The target was a harpin HrpZ family protein from Nocardia, possibly a single domain of it.

Target sequence: MNYDDLVALNDPLEVGTRIAKAALDSQSDGTIESGEEREIAAKLVAWIIDQPPSVVPTPDDIARKSIELIIAEVTLTEITDKLRSGVMDRQERNRTEQGVRDAAEVMASKAKLSTTGATQAEITHAIQQGIEVLVDIYGGSS

Starting nanobody, numbered sequentially rather than by an antibody scheme: DVQLQESGGGLVQAGGSLRLSCAASGSIDDFLVTGWWRQAPGKEREFVARIFLNGFTQLADSVKGRFTISIDSAENTLALQMNRLKPEDTAVYYCFARDLEKYWGQGTQVTVSS

Predicted starting complex, target first:
């Protein structure tokens, strides 16, 4: 994608829609079900709307937020059995979920993306690496 | 790339206290998880304590109520406060950190005499 072309739209929601579609399409192997895709897209739109009127998110900000949301939601789905195992009480479960979301934000912020426009390969790599690392950290036995 | 250096090990009598520190060559606040593992003679390395990016901590059952893990951002160190030490706490203690990669320190010996 070309970030300069996206900025020229002057429409953060349209930019968000295009970037979210590219990021979700990077996971076309069935990792994400269609209902979950809609929820991730809705969370991205809500995040764009919640930004202060004086701070318009860039295409890079939106790409990183899309990567963050996908890493977090897919990781939480992958570790669902551990979260529901009865070994965790409700408070520990909530802290684990928040930990996954916080870690996903950090990983997305550090993802190696082309400064003029993230490629599909870069988005795919960032998402898959993020999920693998976080499932290992939060879903692992120790 | 990232280097971890433990300090604070030594010999202590049962019931005593010891504080381990781990210095990181990079910012310790940038890791997704940091913690302590230990290995007693003839045993496999075992989990002791860890702290996640959001400050949430986990401790092994054998050390709950006796050990506390913390990060000192100003000193850029991870710490393990060990109280009411028992002979079975005798081990080499390793600092651990993870971002995309896993990093281990060289270890520091803790010996608890009865």
């Amino acid at each position: 994608m070309n970030y300069d072309d996206l900025v020229a739209l002057n429409d953060p929601l349209e930019v968000g829609t295009r970037i979210a579609k590219a990021a979700l399409d990077s996971q076309s192997d069935g990792t994400i079900e269609s209902g979950e895709e809609r929820e991730i897209a809705a969370k991205l739109v809500a995040w764009i709307i919640d930004q202060p009127p004086s701070v318009v998110p860039t295409p890079d900000d939106i790409a990183r937020k899309s990567i963050e949301l996908i890493i977090a939601e897919v990781t939480l789905t992958e570790i669902t059995d551990k979260l529901r195992s009865g070994v965790m009480d409700r408070q520990e479960r909530n802290r684990t979920e928040q930990g996954v979301r916080d870690a996903a934000e950090v990983m997305a912020s550090k993802a190696k993306l082309s400064t003029t426009g993230a490629t599909q390969a870069e988005i795919t790599h960032a998402i898959q690496q993020g999920i693998e690392v976080l499932v290992d950290i939060y879903g692992g036995s120790s | 790339d990232v280097q971890l250096q433990e300090s604070g090990g030594g010999l202590v009598q049962a019931g005593g206290s010891l504080r381990l520190s781990c210095a990181a060559s990079g910012s310790i606040d940038d890791f997704l998880v940091t913690g302590w593992w230990r290995q007693a003679p003839g045993k496999e390395r075992e989990f002791v304590a860890r702290i996640f990016l959001n400050g949430f901590t986990q401790l092994a059952d054998s050390v709950k109520g006796r050990f506390t893990i913390s990060i000192d951002s100003a000193e850029n160190t991870l710490a393990l406060q060990m109280n009411r030490l028992k002979p079975e706490d005798t081990a080499v203690y390793y600092c651990f950190a993870r971002d995309l990669e896993k990093y281990w320190g060289q270890g520091t010996q803790v010996t608890v005499s009865s």

All structures and binding effects were computed predictions, not experimental measurements.

## Trial 1: R98F

Binder Arg98, in CDR3, lay against target Val133, Asp136 and Ile137 and formed a salt bridge with Asp136. R98F was predicted to weaken affinity greatly, so the starting design remained the parent sequence. The variant could not be placed reliably on the target. A positive side chain may have suited the surroundings of acidic Asp136 better than a hydrophobic one.

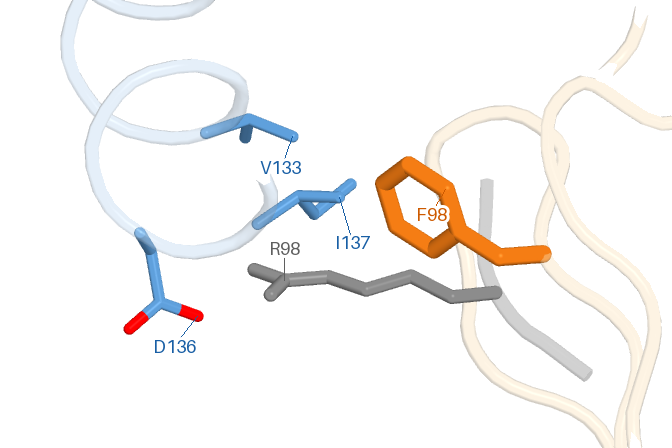
R98F with target Val133, Asp136 and Ile137, showing the old side chain in gray, the new in orange and target residues in blue. Only one of the repeated predictions is pictured each time, with dashes for its possible hydrogen bonds; the description keeps to bonds found in a majority of the models.

## Trial 2: F52W

Binder Phe52, in CDR2, rested on target Ile137 and Tyr138. F52W yielded a binder expected to grip far less firmly than the parent sequence, and was discarded. No dependable binding geometry emerged, possibly because the larger indole did not fit.

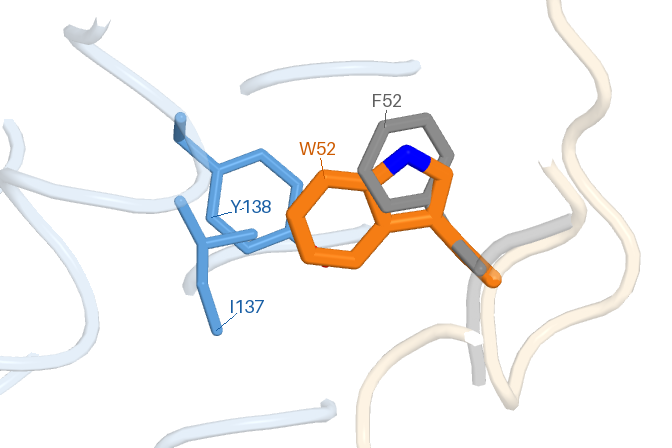
F52W superimposed on the parent pose, with target Ile137 and Tyr138.

## Trial 3: E101D

Binder Glu101, in CDR3, had no stable contact with the target. Modelling E101D suggested essentially unchanged binding, and the parent sequence was kept. Aspartate made no lasting contact either, so shortening the acid probably mattered little.

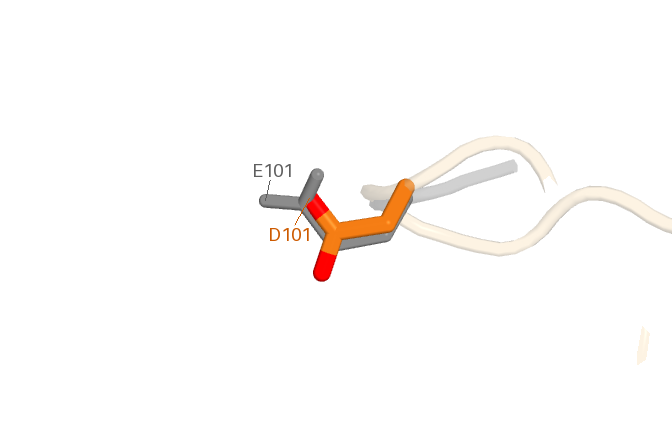
E101D, with no target residue near enough to draw.

## Trial 4: D30R

Binder Asp30, in CDR1, only grazed target Lys110. The predicted effect of D30R was roughly neutral, and aspartate stayed. Arginine also grazed Lys110, apparently too lightly for the charge reversal to matter.

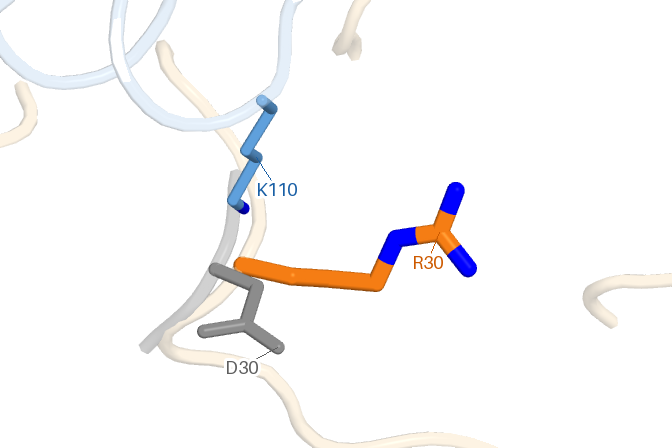
D30R with target Lys110.

## Trial 5: L53I

Binder Leu53, in CDR2, contacted Ala103 and Val106 on a target helix. The computed outcome of L53I was positive for binding, and the variant became the parent sequence. Isoleucine kept the same partners, so the contacts did not explain the gain, although its β-branched shape may have fitted the helix better.

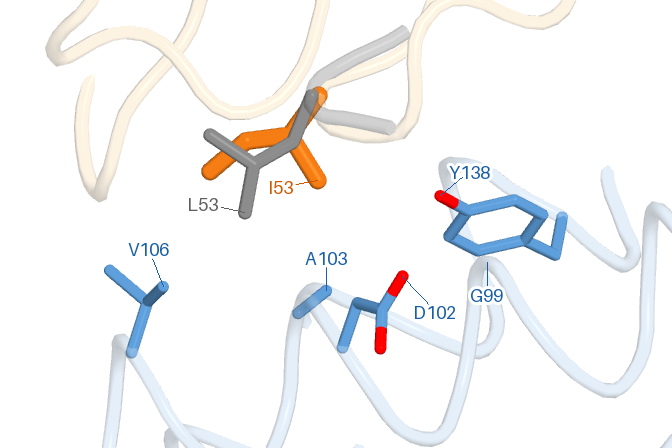
L53I with target Gly99, Asp102, Ala103, Val106 and Tyr138.

## Trial 6: L100F

Binder Leu100, in CDR3, leaned on target Gln129. According to the model, L100F probably lowered affinity, and the parent sequence stood. Phenylalanine additionally reached target Met107, and binder Leu32 gained target Val106, but binder Phe56 lost target Glu92. In this background, accommodating the ring may have shifted the binder unfavorably.

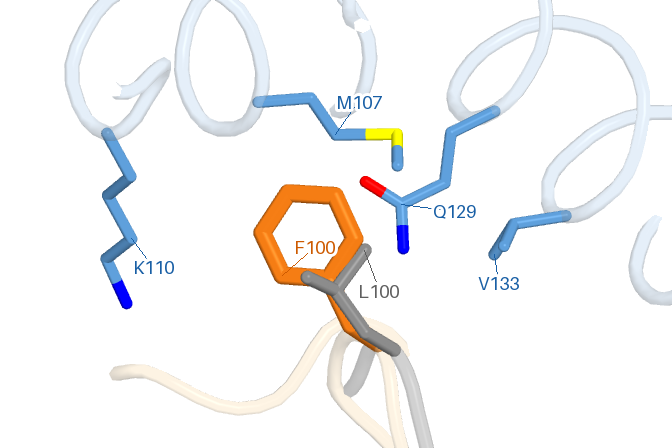
L100F with target Met107, Lys110, Gln129 and Val133.

## Trial 7: F56G, R98K and L100V

Binder Phe56, in CDR2, touched target Glu92 and Arg95. In CDR3, Arg98 met target Asp136 and Ile137, and Leu100 met target Gln129. Together, F56G, R98K and L100V were predicted to weaken affinity and were dropped.

Lysine preserved the salt bridge to Asp136 and valine still reached Gln129, whereas glycine lost the ring's contacts. That loss was a plausible cause, but none of these replacements was tested alone.

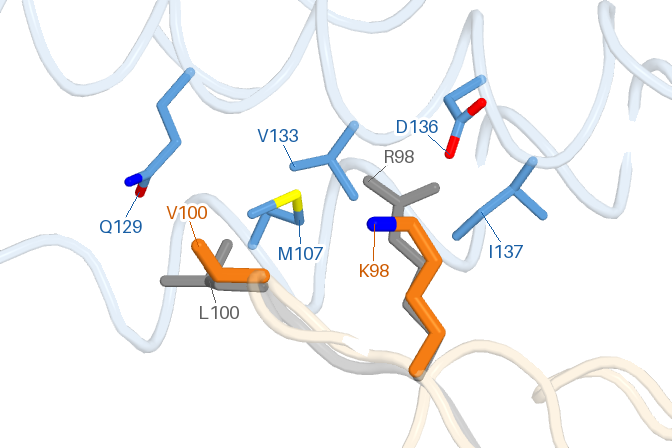
R98K and L100V with target Met107, Gln129, Val133, Asp136 and Ile137.

## Trial 8: E101W

Binder Glu101 still lacked a consistent partner on the target. E101W gave a binder expected to hold about as firmly as the parent sequence, which was retained. Even tryptophan found no stable contact, suggesting that this position lay outside the interface.

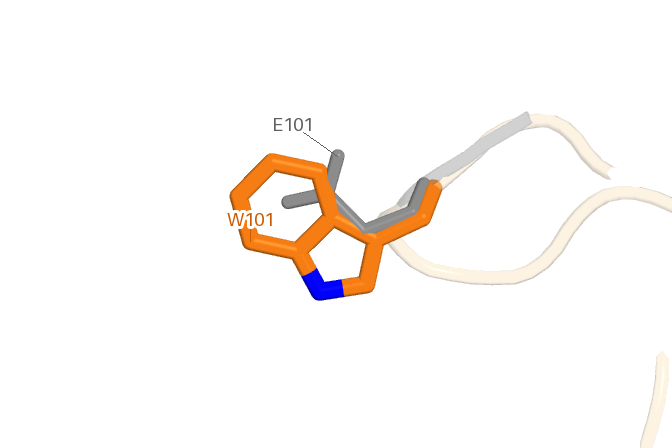
E101W, with no target residue within drawing distance.

## Trial 9: L32V, G55R and L100F

Binder Leu32, in CDR1, contacted target Ala103, Met107 and Ile137. Binder Gly55, in CDR2, had no persistent partner, and Leu100 touched target Gln129. Modelling L32V, G55R and L100F together suggested better binding, and all three entered the parent sequence.

Valine kept leucine's partners and added target Leu134, phenylalanine lay against target Met107, Lys110, Ala111 and Gln129, and the new arginine made no stable contact. Binder Asp30 gained a backbone hydrogen bond to target Lys110, while binder Lys102 lost its salt bridge to target Asp136. Because L100F alone had been unfavorable, the smaller valine may have let the ring settle differently, although a contribution from G55R could not be excluded.

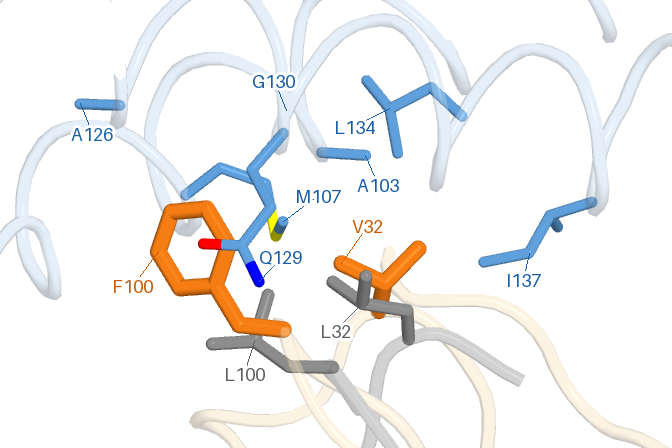
L32V and L100F with target Ala103, Met107, Ala126, Gln129, Gly130, Leu134 and Ile137.

## Trial 10: V33F

Binder Val33, in CDR1, only brushed target Ile137. The computed effect of V33F on binding was favorable, and the replacement was carried forward. The ring packed against Ile137, while binder Arg98 lost its packing there and its salt bridge to target Asp136, and binder Ile53 lost target Ala103. Better burial of hydrophobic Ile137 probably outweighed these losses.

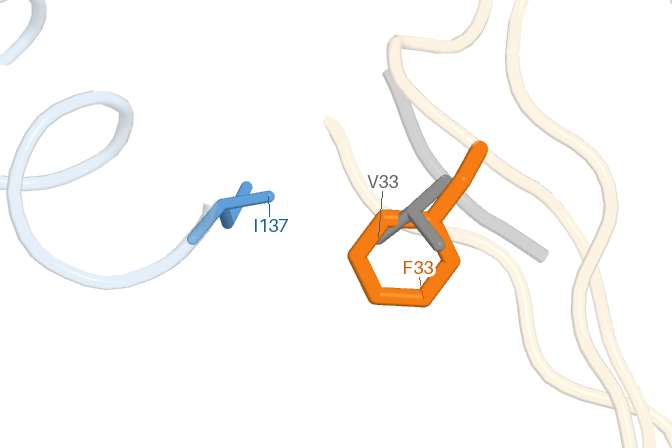
V33F with target Ile137.

## Trial 11: F52E

Binder Phe52 still covered target Ile137 and Tyr138. Against the parent sequence, the computed outcome of F52E was strongly negative, and it was rejected. Glutamate formed a hydrogen bond to Tyr138 but gave up the ring's packing, and binder Val32 also lost Ile137. The polar bond apparently could not compensate for placing a charge on a largely hydrophobic patch.

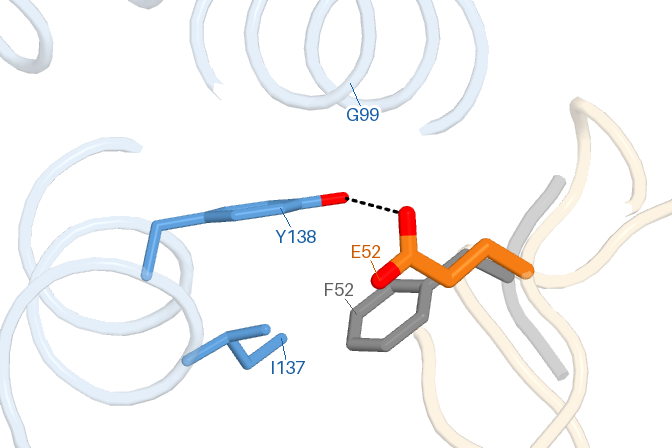
F52E with target Gly99, Ile137 and Tyr138.

## Trial 12: N54H

Binder Asn54, in CDR2, lightly touched target Arg95, Gln98, Gly99 and Asp102. The model indicated that N54H probably lowered affinity, so asparagine stayed. Histidine pressed against target Gly99 and Tyr138. The added contact did not explain the decline, but a small polar residue may have been easier to accommodate beside this helix.

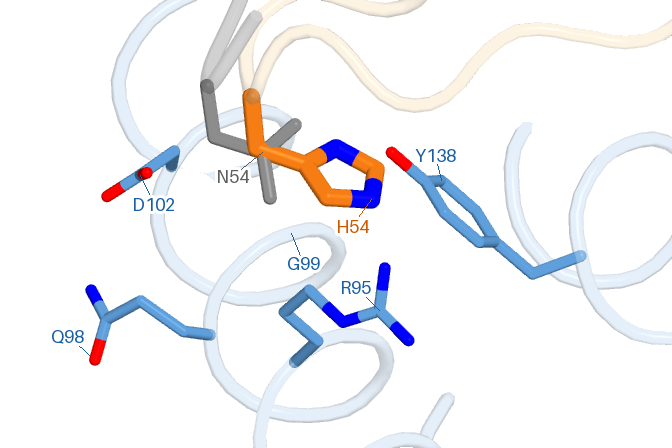
N54H with target Arg95, Gln98, Gly99, Asp102 and Tyr138.

## Trial 13: F100L

Binder Phe100 contacted target Met107, Lys110, Ala111 and Gln129. The reversion F100L was predicted to weaken affinity sharply and was not adopted. Leucine no longer reached Ala111, and binder Ile53 lost target Val106. The ring seemed to fill this site better in the current background, reversing the preference seen in trial 6.

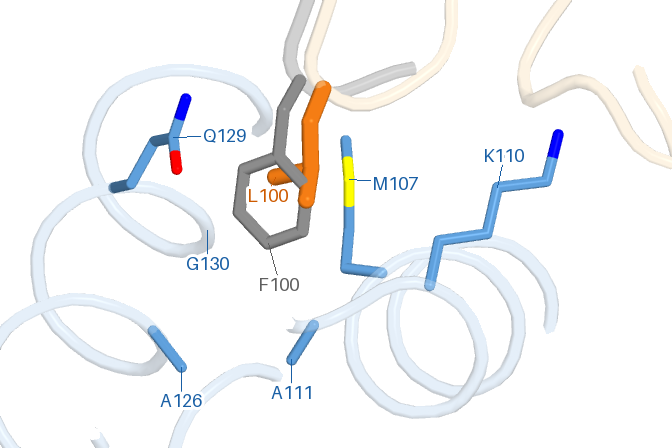
F100L with target Met107, Lys110, Ala111, Ala126, Gln129 and Gly130.

## Trial 14: F31I, F52Y and D99W

Binder Phe31, in CDR1, skimmed target Val106 and Lys110, and Phe52 sat on target Ile137 and Tyr138. Binder Asp99, in CDR3, formed a salt bridge with target Lys110. F31I, F52Y and D99W yielded a binder expected to grip far less firmly, and the parent sequence was kept.

Isoleucine made no lasting contact, tyrosine retained only Tyr138, and tryptophan traded the salt bridge for packing against target Val106, Met107 and Lys110. Losing the Asp99 charge pair or the Ile137 contact could have contributed, but the effects could not be separated.

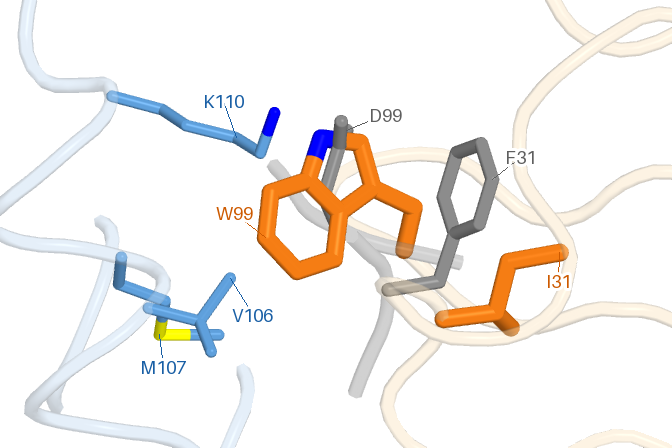
D99W and F31I with target Val106, Met107 and Lys110.

## Trial 15: N54Y

Binder Asn54 remained in marginal contact with target Arg95, Gln98, Gly99 and Asp102. Modelling N54Y suggested much poorer binding, and it was discarded. Tyrosine merely grazed Asp102. Taken with N54H, this implied that larger rings were increasingly hard to accommodate here.

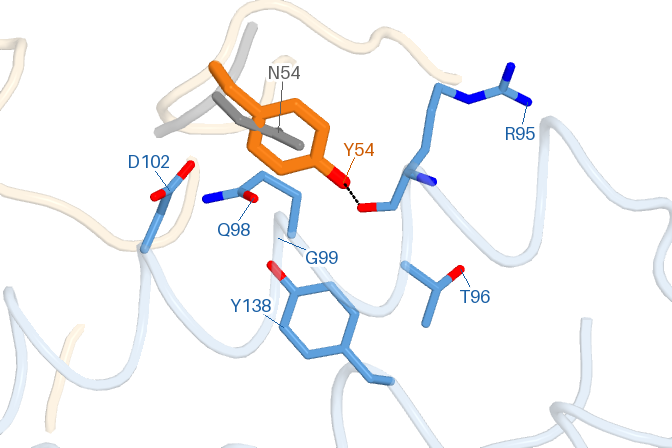
N54Y with target Arg95, Thr96, Gln98, Gly99, Asp102 and Tyr138.

## Trial 16: F100Y

Binder Phe100 lay among target Met107, Lys110, Ala111 and Gln129. The predicted effect of F100Y was about neutral, and phenylalanine was retained. Tyrosine hydrogen-bonded to the backbone of target Met107 and Ala126 and packed against both, as well as Lys110, Gln129 and Gly130. The new bonds may only have repaid the cost of removing the hydroxyl from water.

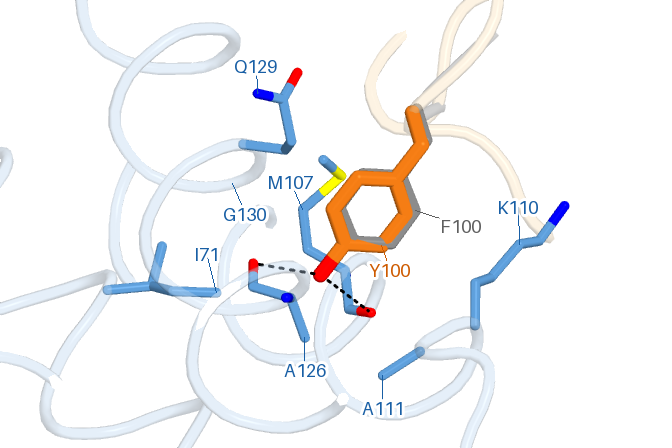
F100Y with target Ile71, Met107, Lys110, Ala111, Ala126, Gln129 and Gly130.

## Trial 17: R98L

Binder Arg98 now made only glancing contact with target Val133, Asp136 and Ile137. The computed outcome of R98L was strongly negative for binding, and arginine stayed. As with R98F, no reliable complex was obtained. Arginine's sparse contacts did not explain so large an effect, which may have reflected longer-range electrostatics or support of the CDR3 conformation.

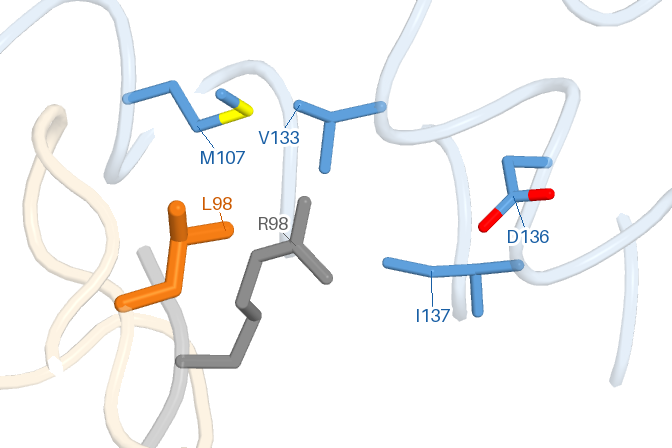
R98L with target Met107, Val133, Asp136 and Ile137.

## Trial 18: F33L, R50W and E101I

Binder Phe33 rested on target Ile137, which binder Arg50, in CDR2, just reached. Binder Glu101 brushed target Gln129. According to the model, F33L, R50W and E101I together probably lowered affinity greatly, and they were rejected.

Leucine still contacted Ile137, but the new tryptophan and isoleucine had no stable partners, and binder Val32 lost target Leu134 and Ile137. The hydrophobic center may have loosened, although no single replacement could be blamed.

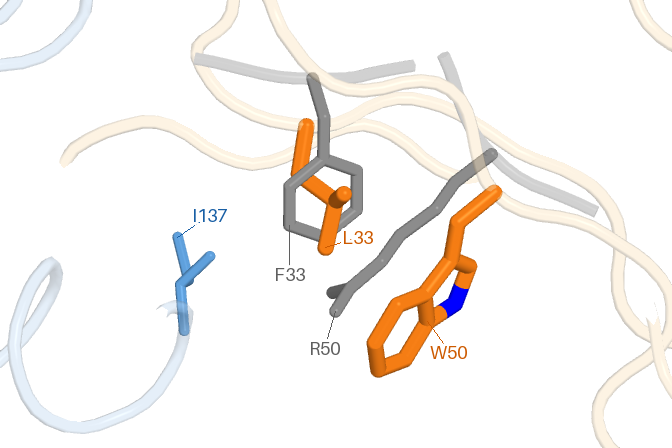
F33L and R50W with target Ile137.

## Final design and target preferences

The best design carried L32V, V33F, L53I, G55R and L100F. It was predicted to bind far better than the starting nanobody, with a confidently modelled interface.

Final sequence: DVQLQESGGGLVQAGGSLRLSCAASGSIDDFVFTGWWRQAPGKEREFVARIFINRFTQLADSVKGRFTISIDSAENTLALQMNRLKPEDTAVYYCFARDFEKYWGQGTQVTVSS

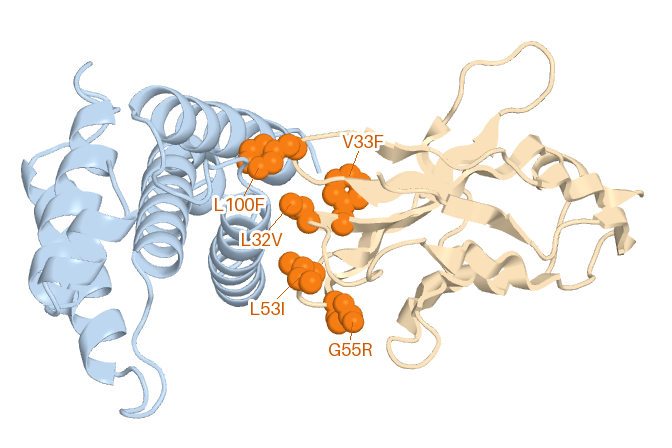
The final complex, with the target in pale blue, the binder in pale orange and side chains that differ from the start as orange spheres.

The predictions favored closely fitted hydrophobic side chains against the target's helices. Binder Phe33 covered target Ile137, and Phe52 covered both Ile137 and Tyr138. Compact branched residues served alongside them, with binder Val32 on target Ala103, Met107, Leu134 and Ile137, and binder Ile53 on target Asp102 and Val106. Binder position 100 suited phenylalanine or tyrosine, but a ring was favored only in designs that also carried L32V and G55R.

Around this center, the favored design engaged target Lys110 through a salt bridge from binder Asp99 and a backbone hydrogen bond from Asp30, and kept binder Phe56 on target Arg95. Single replacements at binder positions 30 and 101 made little predicted difference. The predictions argued against hydrophobic replacements for binder Arg98 and rings in place of Asn54, even though both residues ended with only slight contacts, and against an acid or a larger ring in place of Phe52.